# Designing a minibinder against a Pseudomonas c-type cytochrome

Target, a c-type cytochrome from an unclassified Pseudomonas, possibly one domain of it: MWNKFAYACLLAGLGLLATAPAQAQVDGPALYRQHCAKCHGDDGRANNMRGRLLFAQDLGDAKWQEHTSDAEILAAIRNGARMMSGYASKLNLEQQQALVREVRGLRQP

Starting design, an 81-residue minibinder: SSMENYSMREIAKILLQGYKEARDEGDPELLQLVKNNAERALGLPKDREEFKEIVETVDAEELGMTKEEVEEIGERVLALA

The predicted pose of the binder on its target:
């Protein structure tokens, strides 16, 4: 009788810990590196040659950050802007919203 | 964030440095971007003349180039346009 109860408690605890975190997370930094960094740079400053030739937005600029809404950033990611391709068909909404948060995190002091 | 907000001097530096990097790295996509920008920026005779004047007066060392490189690359950028 003791062995049956002890096993049930241990199995339930281990099963819950093993399955929760890795599959539920959107990796915003990885999405940014995969889709944005080639043009905007790893730091968002768009100082790399491709970014300069495309006139990519300096995502770290504090004035731009203050005057650009989350909805405008999301719209640019979804639909593109001038020389930037859109991602509405390539990324789901959760991934796009994670990128908005990444862009906000690039703000310079 | 568009070409309209840049002086011809700034655009010329971008074109010269972009061409050099595209050539040195062997990057055809980057070279195509240089070409596209040259066509947009240097389409008018007055803009081509202003670009030539900038090539003659720019600080080559500030661009990471020799004066000879700036002159050579300037002619190649004009040929792309």
């Amino acid at each position: 009788m003791w062995n049956k109860f002890a096993y049930a408690c241990l199995l339930a605890g281990l099963g819950l810990l093993a399955t929760a975190p890795a599959q539920a997370q959107v990796d915003g930094p990885a999405l940014y590196r995969q889709h944005c960094a080639k043009c905007h740079g790893d730091d968002g400053r768009a100082n790399n040659m491709r970014g300069r030739l495309l006139f990519a937005q300096d995502l770290g600029d504090a004035k731009w950050q203050e005057h650009t809404s989350d909805a405008e950033i999301l719209a640019a990611i979804r639909n593109g802007a001038r020389m930037m391709s859109g991602y509405a068909s390539k990324l789901n909404l959760e991934q796009q919203q994670a990128l908005v948060r990444e862009v906000r995190g690039l703000r310079q002091p | 964030s568009s070409m309209e907000n840049y002086s011809m001097r700034e655009i010329a530096k971008i074109l010269l440095q972009g061409y050099k990097e595209a050539r040195d790295e062997g990057d055809p996509e980057l070279l195509q971007l240089v070409k596209n920008n040259a066509e947009r920026a240097l389409g008018l005779p007055k803009d081509r003349e202003e670009f030539k004047e900038i090539v003659e007066t720019v600080d080559a060392e500030e661009l990471g180039m020799t004066k000879e490189e700036v002159e050579e690359i300037g002619e190649r950028v004009l040929a792309l346009a």

The target site consists of Lys38, Met49, Arg50, Arg52, Leu53 and Leu54 in helices, and Phe55, Gln57 and Arg82 in loops. It mixes hydrophobic and positively charged side chains. The binder meets it with its N-terminal loop and first two helices.

All structures and binding effects here are computed, and none is measured. Each variant is compared with the parent, the best design up to that point.

## L30S/V34F

Both edits lie in binder helix 2, where Leu30 packs against the target's Met49, Arg50 and Leu53, and Val34 against Leu53. The modelled interface deteriorates severely, leaving no reliable bound arrangement. Serine may strip away hydrophobic cover, or phenylalanine may crowd Leu53, but the pair cannot be separated.

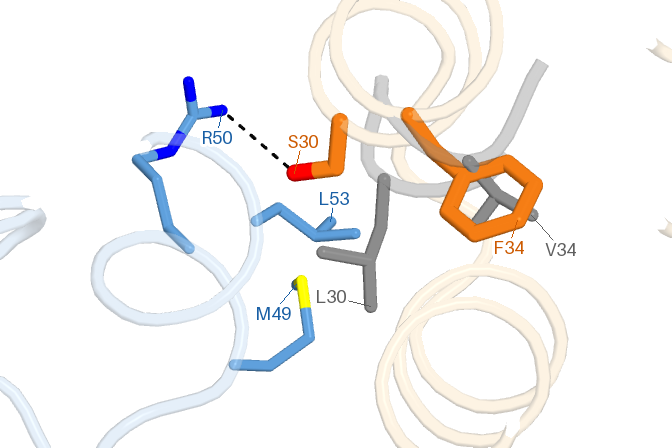
L30S/V34F near target Met49, Arg50 and Leu53, with old side chains gray, new ones orange and target residues blue. Only one of the repeated predictions is pictured each time, with dashes for its possible hydrogen bonds; only those that persist from model to model count as bonds in the text.

## L30Q/V34A

The same binder residues, which share the target's Leu53, become glutamine and alanine. The predicted loss is large, and the binder cannot be placed with confidence. One edit adds polarity and the other removes carbon, so both could leave Leu53 poorly covered.

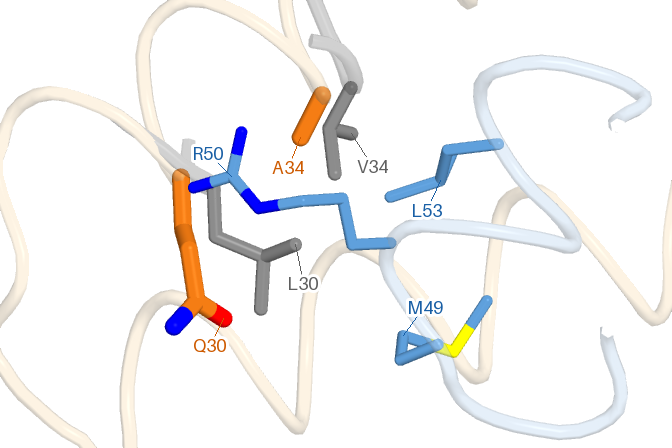
L30Q/V34A laid onto the parent's pose, with target Met49, Arg50 and Leu53.

## L30Y

Binder Leu30 alone changes, putting tyrosine in its place against target Met49, Arg50 and Leu53. The modelled interaction gets much weaker, with no dependable pose. A rigid ring tipped with a hydroxyl probably fits badly in a space that accommodates leucine.

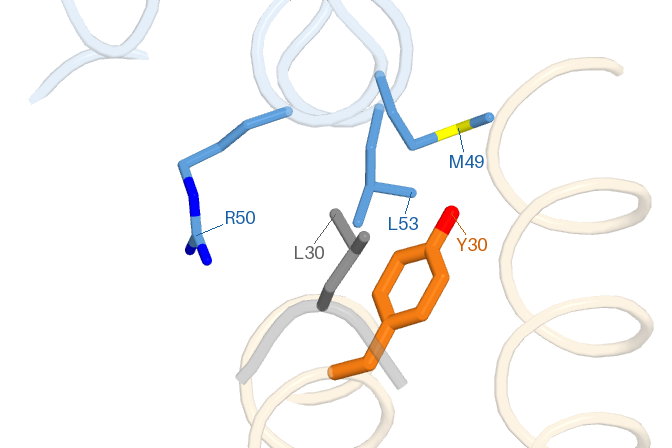
L30Y beside target Met49, Arg50 and Leu53.

## L30I/L31H

Binder Leu30, in contact with target Met49, Arg50 and Leu53, becomes its isomer, while Leu31, which has no consistent target contact, becomes histidine. The modelled interface improves, and this variant becomes the parent.

Ile30 packs against Arg50 and Leu53, and His31 makes no lasting contact. Isoleucine keeps leucine's size and hydrophobicity but branches nearer the backbone, which may fit this surface better. An indirect contribution from His31 remains possible.

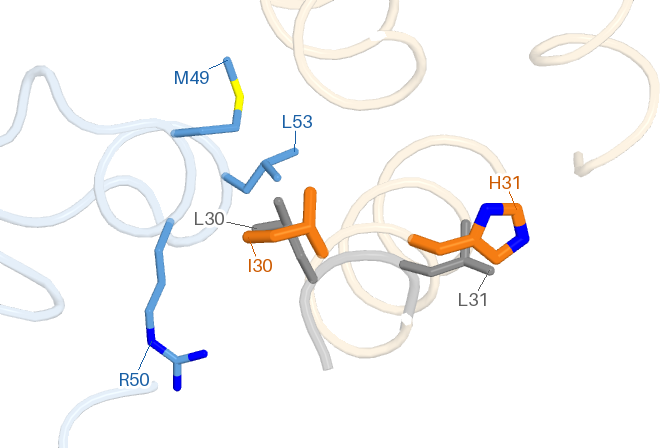
L30I/L31H with target Met49, Arg50 and Leu53.

## Q17F/E21V

In binder helix 1, Gln17 hydrogen-bonds to target Arg52 and Glu21 rests against Met49. Making both hydrophobic brings a large predicted loss and no credible docked structure. Phenylalanine cannot keep the hydrogen bond, and valine has less reach than glutamate. Either could be responsible.

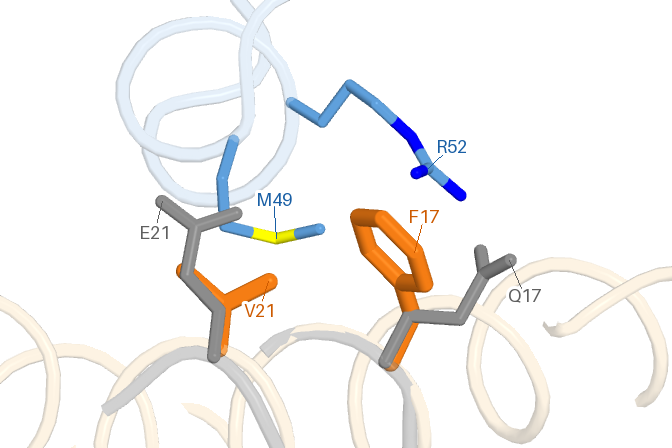
Q17F/E21V superimposed on the parent's pose, with target Met49 and Arg52.

## S2D/E21Q

Ser2, in the binder's N-terminal loop, grazes target Phe55 and Arg82, while Glu21 lies against Met49. With aspartate and glutamine in their places, the modelled interaction is essentially unchanged, and the parent stays.

Asp2 sits more fully against Phe55 and Arg82, to no evident benefit. Gln21 keeps the Met49 contact, suggesting that this position does not need its charge.

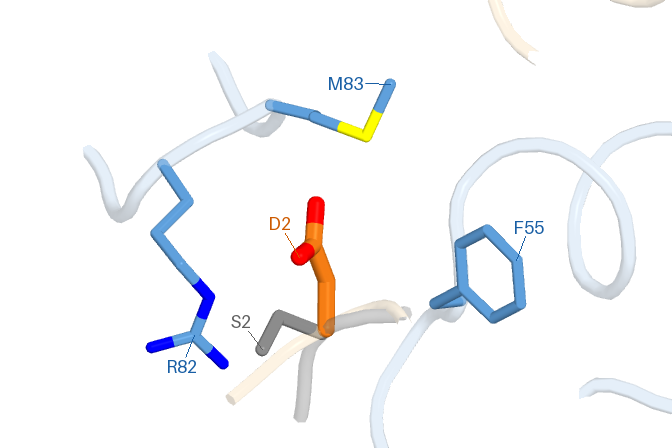
S2D with target Phe55, Arg82 and Met83.

## I30M/N37S

Binder Ile30 packs against target Arg50 and Leu53, and Asn37, further along helix 2, hydrogen-bonds to the backbone of Leu53. Changing them to methionine and serine makes the modelled interaction weaker.

Ser37 keeps the hydrogen bond, but Met30 touches only Met49. New contacts, from binder Ile11 to target Phe55 and binder Arg40 to target Met83, do not compensate. Lost packing at position 30 is a plausible cause, though Ser37 may share in it.

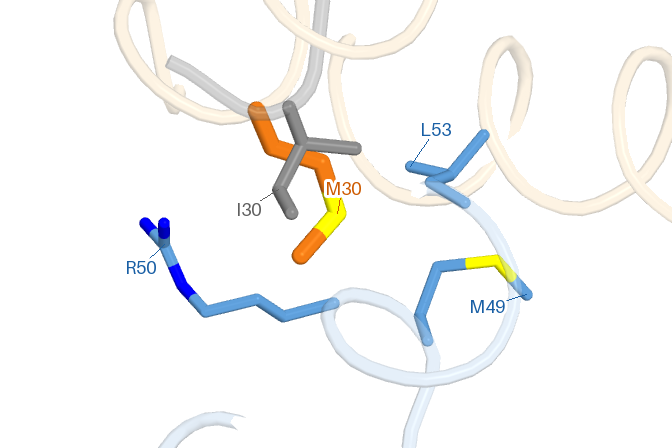
I30M beside target Met49, Arg50 and Leu53.

## V34I

Binder Val34, which contacts target Leu53, grows by one carbon. The modelled interface deteriorates sharply, and the binder's placement becomes uncertain. Since the chemistry hardly changes, the likely reason is a tight space with no room for anything larger than valine.

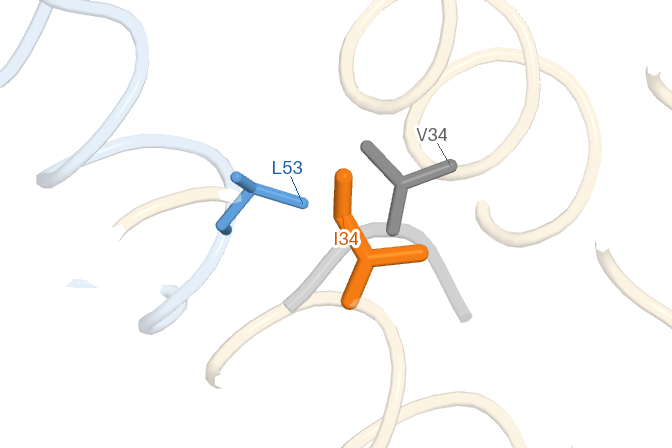
V34I next to target Leu53.

## M3Q/E21D

Binder Met3 lies against target Phe55 and becomes glutamine, while Glu21, on Met49, shortens to aspartate. The result is a large predicted loss.

Gln3 still meets Phe55 and adds a hydrogen bond to target Arg82, but Asp21 only brushes Met49. Given the earlier tolerance of Gln21, length may matter more than charge there. A polar amide may also be a poorer partner for Phe55 than methionine.

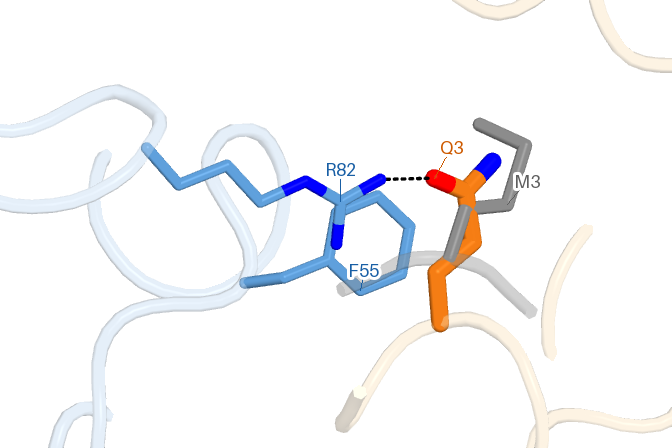
M3Q with target Phe55 and Arg82.

## N37V

Valine replaces binder Asn37, giving up its hydrogen bond to the backbone of target Leu53. This yields a predicted gain, and the edit joins L30I/L31H in the parent.

Val37 packs against both Leu53 and Phe55, and binder Ile11 also reaches Phe55. Covering these hydrophobic side chains appears to be worth more than the hydrogen bond, perhaps because water can satisfy an exposed backbone group just as well.

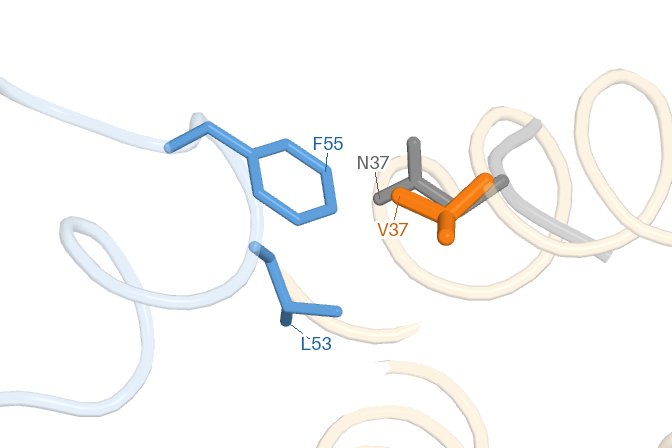
N37V with target Leu53 and Phe55.

## K13E/E39K

Two binder charges are reversed: Lys13 in helix 1, which skims target Arg52, and Glu39 in helix 2, which has no regular target contact. The modelled interface holds about level, and neither edit is kept. Glu13 remains marginal to Arg52 and Lys39 finds no steady partner, so both probably lie too far out to matter.

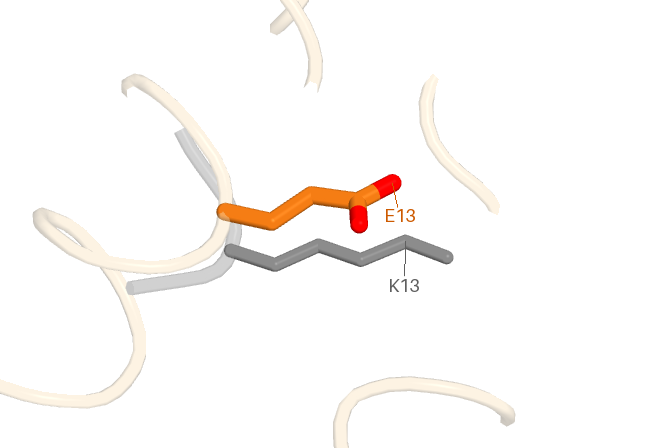
K13E, with no target residue near enough to draw.

## I14Y

Ile14, in binder helix 1, packs against target Arg52 and Leu53. With tyrosine here, the modelled interaction gets weaker.

Tyr14 keeps Arg52 but trades Leu53 for Phe55, and binder Ile30 also loses Leu53. The larger ring seems to disturb the packing around that leucine, which an aromatic contact does not repay.

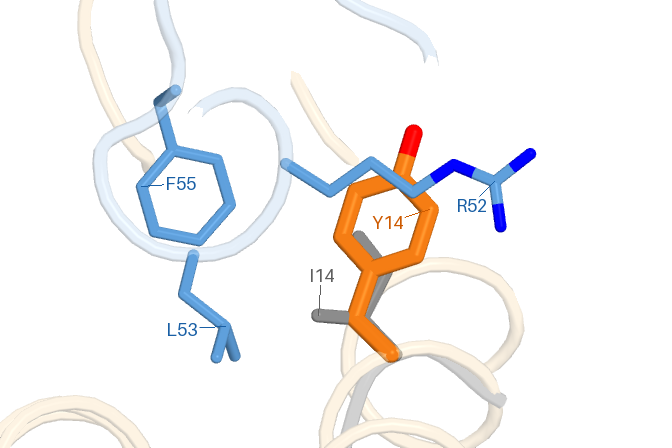
I14Y among target Arg52, Leu53 and Phe55.

## I30R

In the current parent, binder Ile30 touches target Met49, Arg50 and Leu53. On changing it to arginine, the modelled interface deteriorates greatly.

The binder shifts position: Arg30 retains Met49 and Leu53 but leaves Arg50, while binder Ile14 picks up Phe55. Repulsion from Arg50 may contribute, along with the poor fit that other departures from leucine or isoleucine suggest here.

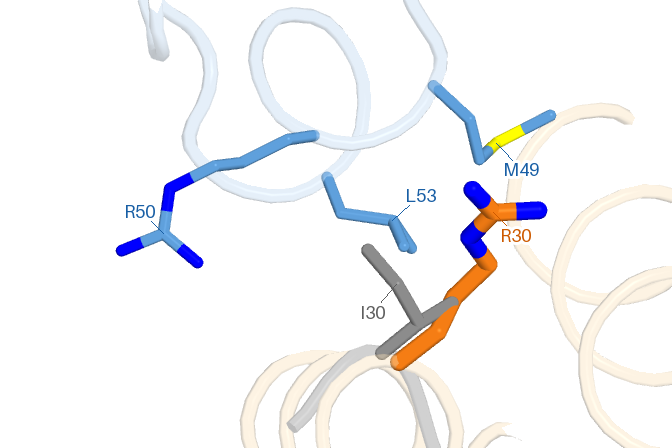
I30R with target Met49, Arg50 and Leu53.

## G18M

Gly18 in binder helix 1 makes only glancing contact with target Met49 and Leu53. Methionine at this position causes a large predicted loss, with no trustworthy pose. Glycine's lack of a side chain probably lets the helix approach closely, and methionine may collide with the target or the binder's own neighbouring helix.

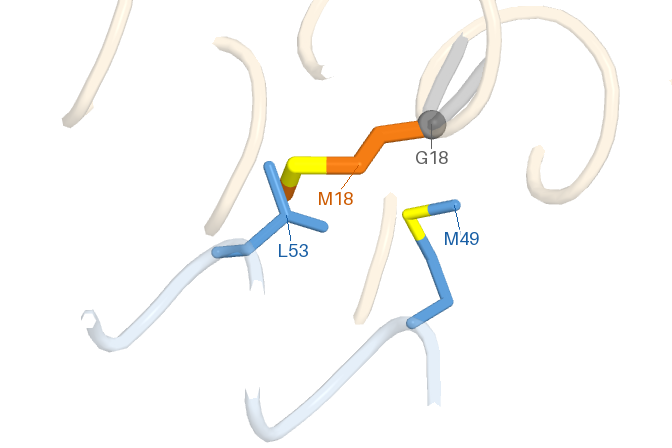
G18M overlaid on the parent's pose, with target Met49 and Leu53.

## K13E

Binder Lys13, at the fringe of target Arg52, now changes to glutamate alone. The modelled interaction stays much the same, and the parent is retained. Glu13 still hardly reaches Arg52, so the opposite charges seem too loosely paired to help.

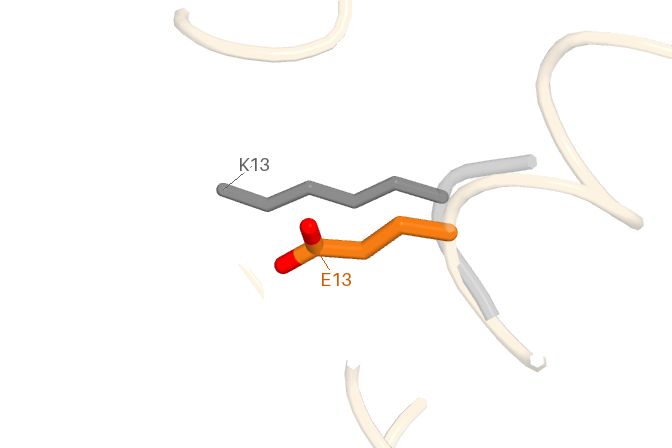
K13E, shown without target residues because none is close enough.

## E53R

The binder's Glu53, in helix 3, has no persistent target contact and becomes arginine. There is no appreciable predicted change, and the edit is not carried forward. The arginine also makes no steady contact, consistent with a position outside the interface.

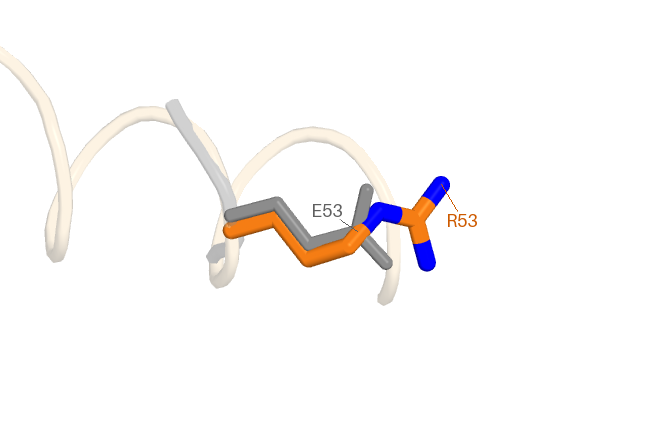
E53R, with no target residue within drawing distance.

## L33A

Leu33 in binder helix 2 spans target Arg50, Leu53 and Leu54. Trimming it to alanine produces a predicted loss. Ala33 holds only Leu53, suggesting that leucine's reach to Arg50 and Leu54 is useful.

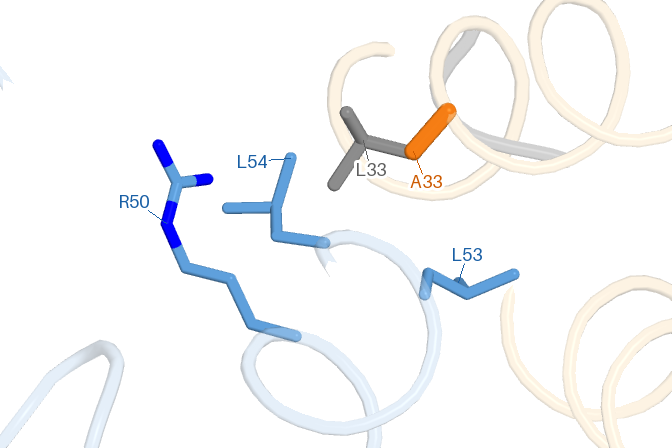
L33A with target Arg50, Leu53 and Leu54.

## L33I

The same binder leucine, against target Arg50, Leu53 and Leu54, becomes isoleucine. The modelled interaction gets far weaker.

Ile33 keeps those partners, but binder Val37 loses Leu53. Branching near the backbone may disturb the neighbouring packing, though the contacts do not fully explain so large a loss. The swap that accompanied a predicted gain at position 30 does not transfer one helical turn along.

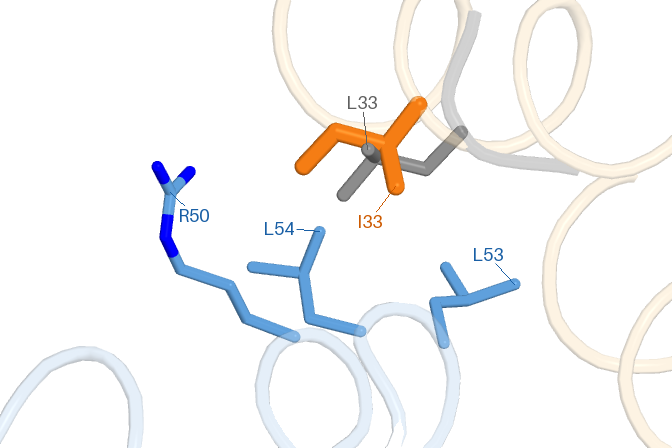
L33I beside target Arg50, Leu53 and Leu54.

## The final design

The best design overall carries L30I/L31H/N37V: SSMENYSMREIAKILLQGYKEARDEGDPEIHQLVKNVAERALGLPKDREEFKEIVETVDAEELGMTKEEVEEIGERVLALA

Its modelled interface is far better than that of the starting design and is predicted with confidence.

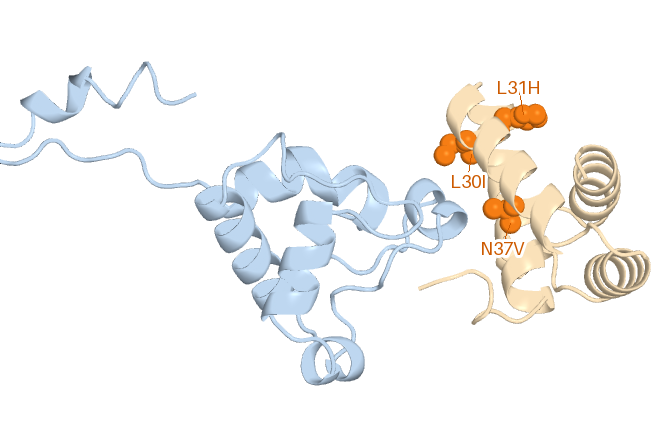
The final complex, with the target pale blue, the binder pale orange and side chains that differ from the start as orange spheres.

## What this target wants from a binder

The predictions favor closely fitted aliphatic side chains around target Leu53, supplied by binder Ile14, Ile30, Leu33, Val34 and Val37. Shape matters alongside hydrophobicity: position 33 does best with leucine, position 34 with valine, and position 37 with valine over asparagine. Isoleucine is the favored choice at 30, though it arrives together with His31. Position 18 is best left as glycine.

Around this core, binder Met3, Tyr6, Ile11 and Val37 cover target Phe55. Binder Gln17 hydrogen-bonds to Arg52, and position 21 reaches Met49 with glutamate or glutamine. Binder Glu29 forms salt bridges with target Lys38 and Arg50, and Ser1 and Ser2 touch Gln57 and Arg82. Ser1, Tyr6, Ile11 and Glu29 are never edited, so their importance is untested.

The predictions disfavor tyrosine at 14 or 30, arginine at 30, added bulk at 18 or 34, and alanine or isoleucine at 33. Charge reversals at binder positions 13, 39 and 53 offer no predicted benefit, and new contacts do not rescue the variants that give up packing on Leu53.